The target was co-chaperonin GroES 1 from Rhodopirellula baltica.

Target sequence: MATAKKINLRPLDDRVVVQPSEAEETTAGGIVLPDSAKEKPQRGTVVAVGPGKLLDSGNRGELSVSVGDVVIYGKYGGSEIEVDGHEMKILRESDILAKIG

Starting antibody Fv, numbered sequentially along each chain: VH: EVQLLESGGGLVQPGGSLRLSCAASGFTFSDYDMSWVRQAPGKGLEWVSSISAFGDFIYYADSVKGRFTISRDNSKNTLYLQMNSLRAEDTAVYYCARSSIALGGSLNGFYVWGQGTTVTVSS VL: QAVLTQPASLSASPGASASLTCTLRSGINVRHYNIYWYQQKPGSPPQYLLRYNSDSDKQQGSGVPSRFSGSKDASANAGILLISGLQSEDEADYYCMIWDFIDHVFGGGTKLTVL

Structure prediction before any mutation:
């Protein structure tokens, strides 16, 4: 029985934590991936966001994603972790190719 | 037309059990995450439980963990909530809700709601 | 401290505007969350109104009039539901909600009265 627990995961800088989706196939009303999709992009839901990359100015860059966003990212991007039985990816914002919706 | 129709509510004693059903129509049920949300009399909305489109991710509010079991039968387009060890504070209208816009559980709002079924837990 | 705080009630005149706030607790930042809004009239189930993340990333519910709109006030750490051109049928309870991994968290609701 999979019992999820809330984890206070705080990504650093421009990092984004994503929970990968179960399916990548197009369906009626689903996402139609580009022809280059044979390189296997992944889909997932953003579960945590960092404060933004620290710039040379001392300011932080703004992130373009928020918690709950559906994103498409490169399959080989980021680092894998497992949290309470759920596989997650820690990505940099630049690993994110698109938002759905 | 998208419809969600709950049933199975009723009067039950503390410690008793009920099973709620939600019949879905007008959309491809197996493409969507589903949820139960409840509302106690005169009170606000409280999320109860969610289940992913294929049934492999299941989440519960702390207030119901260990007592409630969410399930779905995609061949029957039906969502279920098995409620055991019921308490007075479980008294509420229980709503079935479609809780995703895309396969894979993202943008997790409650986009379509049923009419609700009333559960009363009382001696 | 509650995760989302909404004022219990708000009154406004027909034709005026109402600005309903949904304040996130300290420790989480409104800029990082999609804010969902729901309307509930007495005796009826809630209805989805809209989601707001940014001006370029938002969604209006099916059949919801454009006089309903969302925004964020970063300095107040709050989501905002603006209802312009108030009509008597806008009298209802309004709930905000966020998804924060596992949890769908509702505010306590605001009862809007149109006088």
């Amino acid at each position: 029985m999979a019992t999820a627990k809330k984890i206070n995961l705080r990504p650093l800088d421009d990092r984004v934590v994503v929970q990968p989706s179960e399916a990548e196939e197009t369906t009626a009303g689903g996402i139609v991936l580009p022809d280059s999709a044979k390189e296997k992009p992944q889909r997932g839901t953003v579960v945590a966001v960092g404060p933004g990359k620290l710039l040379d100015s001392g300011n932080r860059g703004e992130l373009s994603v928020s918690v709950g966003d559906v994103v498409i990212y490169g399959k080989y991007g980021g680092s894998e972790i497992e949290v309470d039985g759920h596989e997650m990816k820690i990505l940099r914002e630049s690993d994110i190719l698109a938002k759905i919706g | 037309e998208v419809q969600l129709l709950e049933s199975g509510g009723g009067l039950v004693q503390p410690g008793g059990s009920l099973r709620l059903s939600c019949a879905a129509s007008g959309f491809t049920f197996s493409d969507y995450d589903m949820s139960w949300v409840r509302q106690a009399p005169g009170k606000g909305l409280e999320w109860v439980s969610s289940i992913s489109a294929f049934g492999d991710f299941i989440y519960y509010a702390d207030s119901v963990k260990g007592r409630f079991t969410i399930s779905r039968d995609n061949s029957k387009n039906t969502l279920y909530l098995q409620m055991n060890s019921l308490r007075a504070e479980d008294t509420a209208v229980y709503y079935c809700a479609r809780s995703s816009i895309a396969l894979g559980g993202s943008l997790n709002g409650f986009y379509v709601w049923g009419q609700g079924t009333t559960v009363t837990v009382s001696s | 401290q509650a995760v989302l705080t909404q004022p219990a009630s708000l009154s406004a005149s027909p034709g005026a505007s109402a600005s309903l706030t949904c304040t996130l607790r300290s420790g989480i930042n409104v800029r990082h969350y999609n804010i969902y809004w729901y309307q509930q009239k007495p005796g009826s189930p809630p209805q989805y109104l809209l989601r707001y993340n940014s001006d370029s990333d938002k969604q209006q519910g099916s059949g919801v009039p454009s006089r309903f709109s969302g925004s964020k006030d970063a300095s107040a750490n709050a989501g905002i539901l603006l209802i312009s051109g108030l009509q008597s049928e806008d009298e209802a309870d309004y709930y905000c909600m966020i998804w924060d991994f596992i949890d769908h968290v509702f505010g306590g609701g605001t009862k809007l009265t149109v006088l």

All structures and effects on binding were computed, and none was measured in an experiment.

## Trial 1: heavy Y59F

Heavy Y59F removed the hydroxyl from a CDR-H2 tyrosine that rested against target A4. The change was predicted to impair binding. The phenylalanine could not be placed reliably, so the contacts offered no explanation.

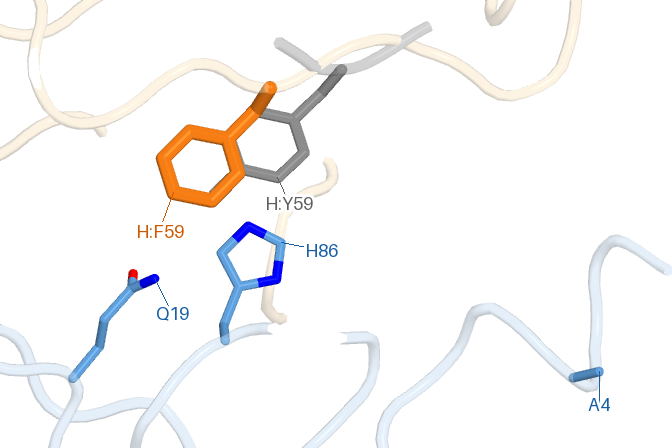
Heavy Y59F with target A4, Q19 and H86, the old side chain in gray, the new in orange and the target residues in blue. These views use one predicted model apiece and draw its polar contacts as dashes; the discussion ignores those that don't recur across predictions.

## Trial 2: heavy D56N

Heavy D56N neutralized a CDR-H2 aspartate lying close to another acid, target E22. It came out far ahead in the prediction and became the running best. The asparagine lay against E22 and hydrogen-bonded to it through both side chain and backbone, while heavy S52 and the heavy A53 backbone added further bonds. Relief of charge repulsion probably let the loop close around the glutamate, even though this brought heavy D33 near it.

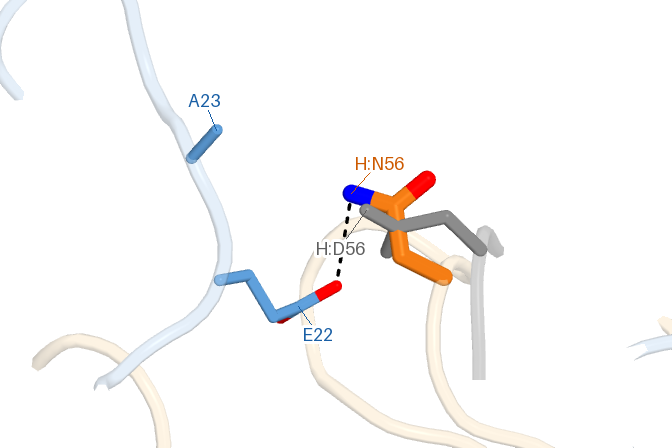
Heavy D56N beside target E22 and A23.

## Trial 3: heavy L103E, light G27D and Y33W

Heavy L103E in CDR-H3 was combined with light G27D and Y33W in CDR-L1. The leucine's backbone had bonded to target R43, the glycine had grazed target R10, and the tyrosine had leaned on target V67. The prediction put this variant far behind the running best.

In a shifted pose, the tryptophan still met V67, but the glutamate only brushed R43 and the aspartate had no stable partner. Heavy L107 also lost its backbone bond to target G68. No single change could be blamed.

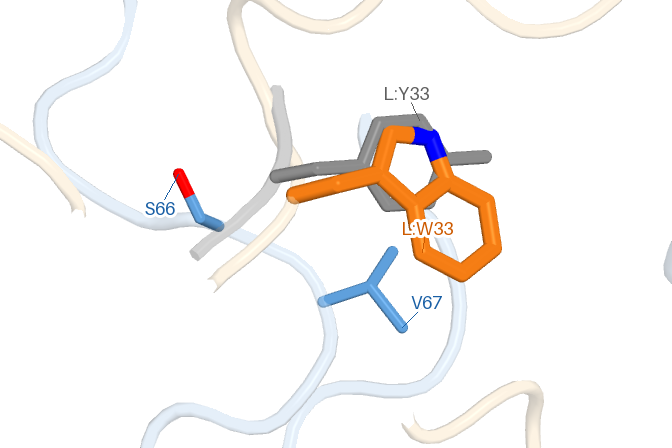
Light Y33W with target S66 and V67.

## Trial 4: heavy N56G

Heavy N56G removed the amide side chain that bonded to target E22. Predicted binding was essentially unchanged, and the running best kept its asparagine. Glycine preserved the backbone bond to E22, suggesting that the earlier gain owed more to losing the negative charge than to adding the amide.

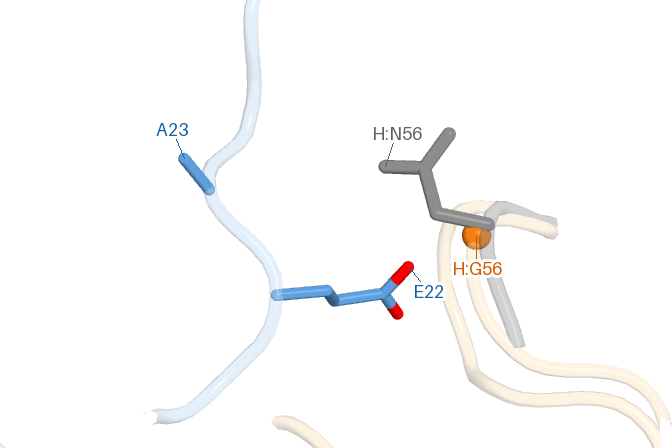
Heavy N56G next to target E22 and A23.

## Trial 5: heavy F54L

Heavy F54L replaced a CDR-H2 residue that touched target E22 and E24 and offered E22 a backbone hydrogen bond. The variant came out about level in the prediction and was not kept. Leucine gave up E24 but retained both interactions with E22, so the aromatic ring appeared dispensable.

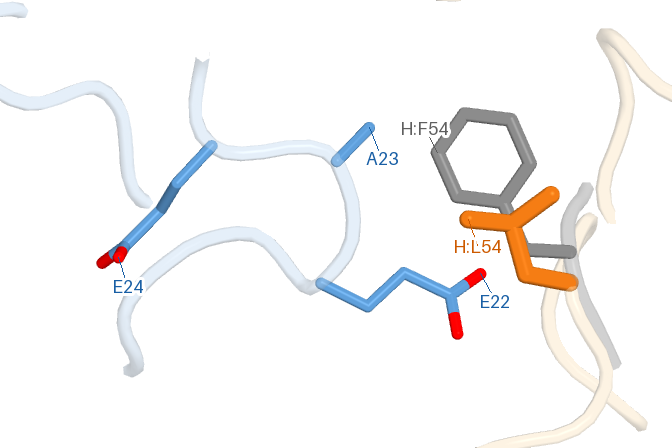
Heavy F54L with target E22, A23 and E24.

## Trial 6: heavy S52R

Heavy S52R put a long, positive side chain in place of the CDR-H2 serine bonded to target E22. It was predicted to impair binding severely. The arginine merely skimmed target Q19, E22 and T45, and heavy N56 lost a hydrogen bond to E22. An opposite charge apparently could not substitute for a small, well-placed hydroxyl.

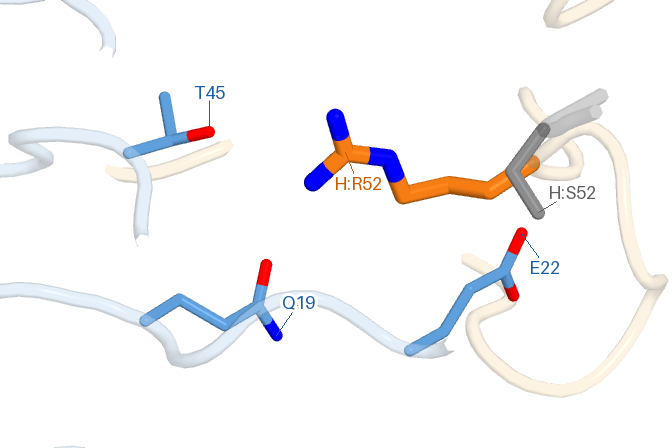
Heavy S52R among target Q19, E22 and T45.

## Trial 7: light N53E

Light N53E made an acid of the CDR-L2 asparagine that hydrogen-bonded to target S66. This variant fell far behind in the prediction. The glutamate still bonded to S66, but the pose moved and heavy L107 lost its bond to target G68. Extra negative charge may have been unwelcome near target D69, which already lay close to light D57.

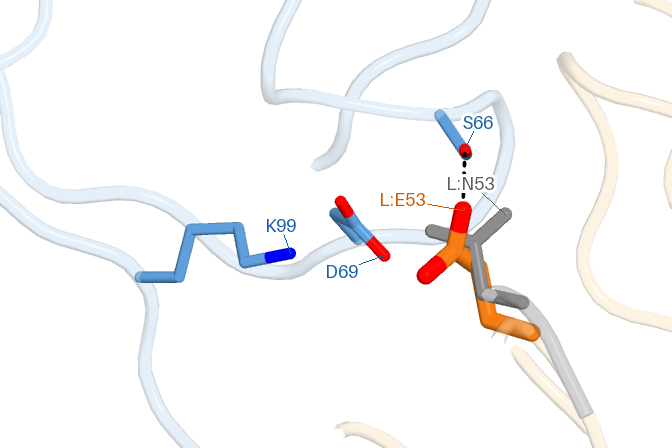
Light N53E with target S66, D69 and K99.

## Trial 8: light R51N

Light R51N shortened a framework arginine that bonded to the backbone of target G101. Predicted binding was impaired. The asparagine, probably too short to reach, made no lasting contact. The binder shifted, gaining CDR-H2 contacts with target H86 but losing bonds to the backbone of target V67 and G68.

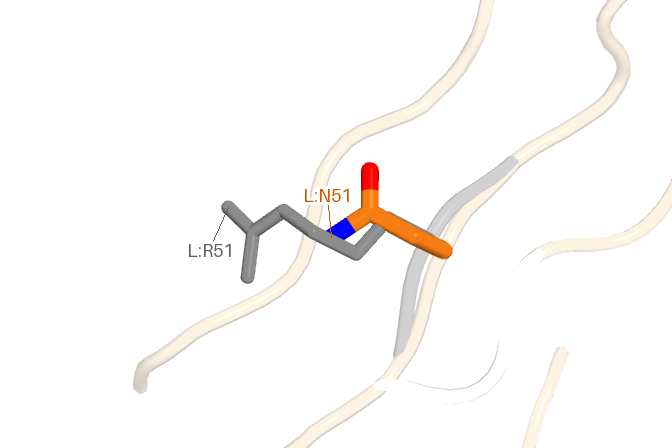
Light R51N, with the old binder laid onto the new pose and no target residue near enough to draw.

## Trial 9: heavy F54S, N56R and G105Q

Heavy F54S and N56R altered two residues holding target E22, while heavy G105Q enlarged a CDR-H3 glycine in faint contact with target R43 and T45. Together they came out behind in the prediction.

The serine bonded to E22 and the arginine lay against it, but the glutamine found no steady partner. As the pose changed, backbone bonds to target E22, R43 and G68 disappeared. Those losses may explain the result, although the three changes could not be separated.

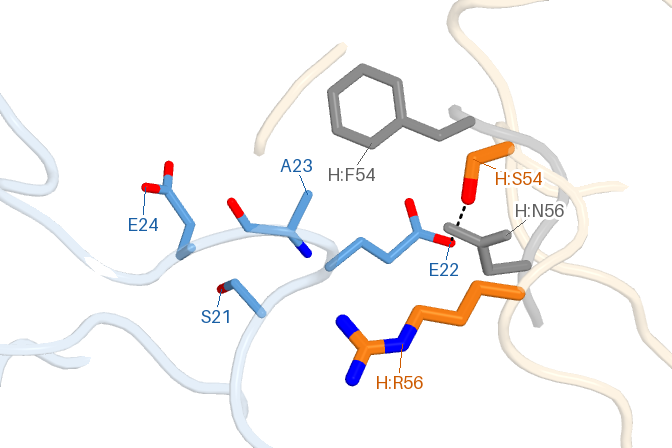
Heavy N56R and F54S with target S21, E22, A23 and E24.

## Trial 10: heavy F57L

Heavy F57L exchanged the CDR-H2 ring lying across target Q19 and E22 for a branched side chain. The change was predicted to impair binding. Leucine reached only E22, and the salt bridge between light D103 and target K6 was also lost. The broad face of phenylalanine seemed better suited to spanning this patch.

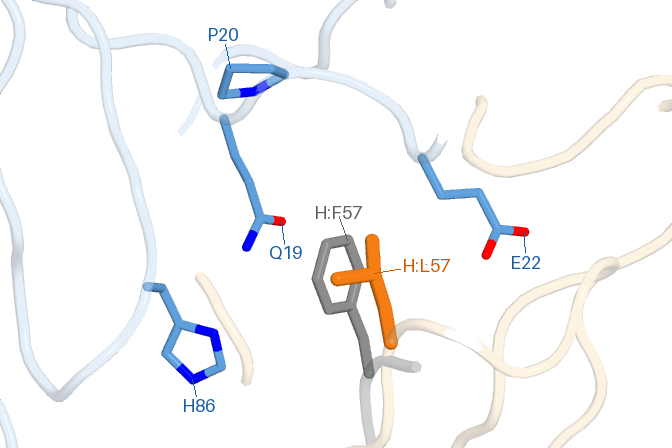
Heavy F57L near target Q19, P20, E22 and H86.

## Trial 11: heavy F57S, I58T and I101R

Heavy F57S removed the same ring, accompanied by heavy I58T next to it and heavy I101R in CDR-H3. Heavy I58 had lightly touched target A2 and T3, and heavy I101 target V70 and I100. In the prediction, the combination trailed the running best.

The serine only grazed target H86, the threonine's backbone bonded to it, and the arginine engaged nothing consistently. The pose shifted, and heavy A53 and N56 lost their backbone bonds to target E22. Losing the ring plausibly contributed, as in trial 10, but its share was unknown.

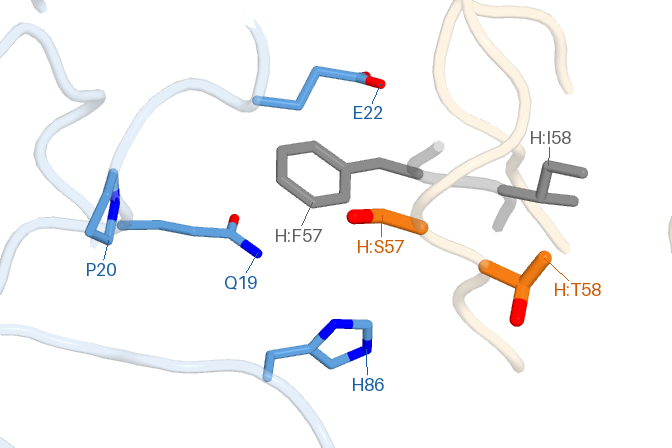
Heavy F57S and I58T with target Q19, P20, E22 and H86.

## Trial 12: heavy S52Y

Heavy S52Y replaced the serine bonded to target E22 with a much larger hydroxyl-bearing residue. A large loss of binding was predicted. The tyrosine made no stable target contact, and the backbones of heavy A53 and F54 released E22. Taken with the arginine result, this suggested that bulk here disrupted the loop's fit around the glutamate.

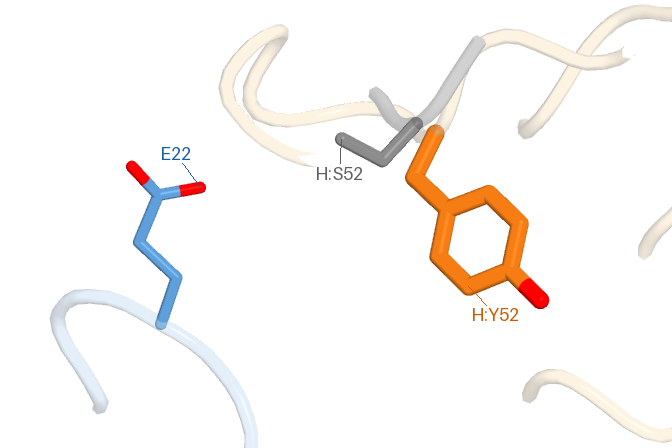
Heavy S52Y and target E22.

## Trial 13: heavy L103E

Heavy L103E, now alone, placed an acid at the position whose backbone bonded to target R43. It came out behind in the prediction, though by less than the combination in trial 3. The R43 bond survived, but no salt bridge appeared, and in the altered pose heavy L107 lost its hold on target G68 and G101. The site probably suited a nonpolar side chain despite the nearby arginine.

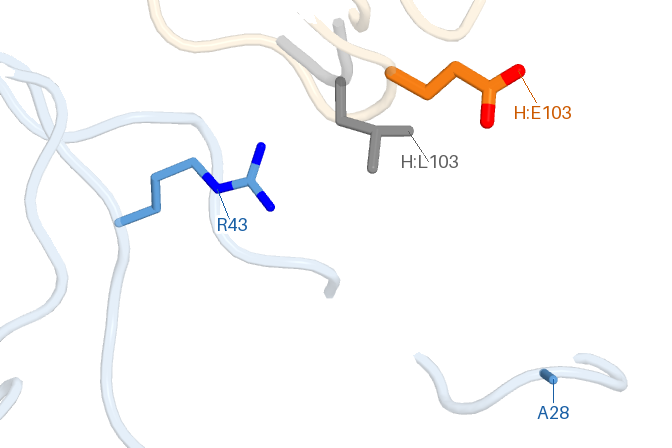
Heavy L103E with target A28 and R43.

## Trial 14: light N34H

Light N34H changed a CDR-L1 asparagine that hydrogen-bonded to target D69 and the backbone of target V67. It was predicted to improve binding and joined heavy D56N in the running best.

Histidine kept only the D69 bond. The pose shifted, and light F101 in CDR-L3 gained a backbone-to-backbone bond with target V47 and contacts with target L9 and V83. Meanwhile, light R31 and R51 lost their bonds to target S66 and G101, respectively. The benefit may therefore have been indirect, arising from a better seating of CDR-L3.

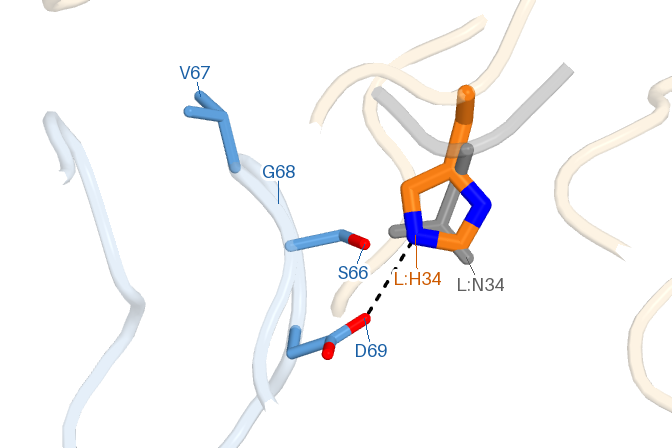
Light N34H alongside target S66, V67, G68 and D69.

## Trial 15: heavy F54L and N56G, light I102P

Heavy F54L and N56G were combined with light I102P in CDR-L3. Both heavy residues had bonded to target E22, with F54 also touching target A23, while the isoleucine had scarcely reached target V47 and M88. The variant came out ahead in the prediction, and all three changes entered the running best.

Leucine and glycine preserved the backbone bonds to E22, and proline settled against target K6, perhaps also stiffening its loop. The two heavy changes had each been neutral earlier, which hinted at a role for proline, but it was never tested alone and the background had since changed.

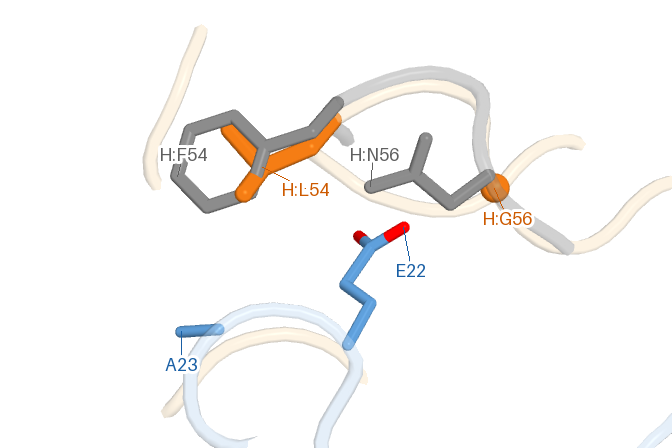
Heavy F54L and N56G with target E22 and A23.

## What the predictions favored

The best design overall came from trial 15 and differed from the start by heavy F54L and D56G and light N34H and I102P. It came out far ahead of the start in the prediction, with a confidently modelled interface.

Final sequence: VH: EVQLLESGGGLVQPGGSLRLSCAASGFTFSDYDMSWVRQAPGKGLEWVSSISALGGFIYYADSVKGRFTISRDNSKNTLYLQMNSLRAEDTAVYYCARSSIALGGSLNGFYVWGQGTTVTVSS VL: QAVLTQPASLSASPGASASLTCTLRSGINVRHYHIYWYQQKPGSPPQYLLRYNSDSDKQQGSGVPSRFSGSKDASANAGILLISGLQSEDEADYYCMIWDFPDHVFGGGTKLTVL

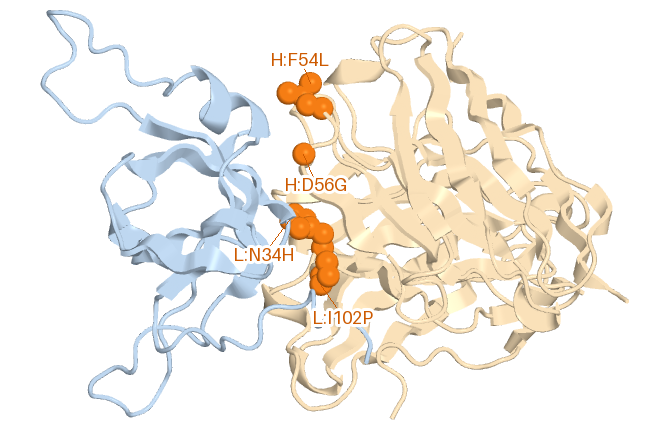
The whole final complex, with the target pale blue, the binder pale orange and side chains that differ from the start as orange spheres.

The predictions favored a CDR-H2 that surrounded target E22 with hydrogen bonds, largely from its backbone. This went with a small serine at heavy 52, a neutral asparagine or glycine at heavy 56, and either phenylalanine or leucine at heavy 54. Beside target Q19, phenylalanine was preferred at heavy 57 and tyrosine at heavy 59. In CDR-H3, nonpolar heavy L103 lay against target V70 and I100, while the loop hydrogen-bonded to target R43, T45 and G68.

On the light chain, the favored design offered histidine at 34 to target D69 and a neutral asparagine at 53 to target S66, and it retained arginine at 51. Aromatic light Y33, W99 and F101 covered the surface around target V67, V47 and M88, while light P102 and acidic D103 met target K6.

The predictions argued against acids at heavy 56, heavy 103 and light 53, bulk at heavy 52, and trimming heavy F57 or Y59. Adding a charge opposite to that of a nearby target residue was not enough to improve predicted binding.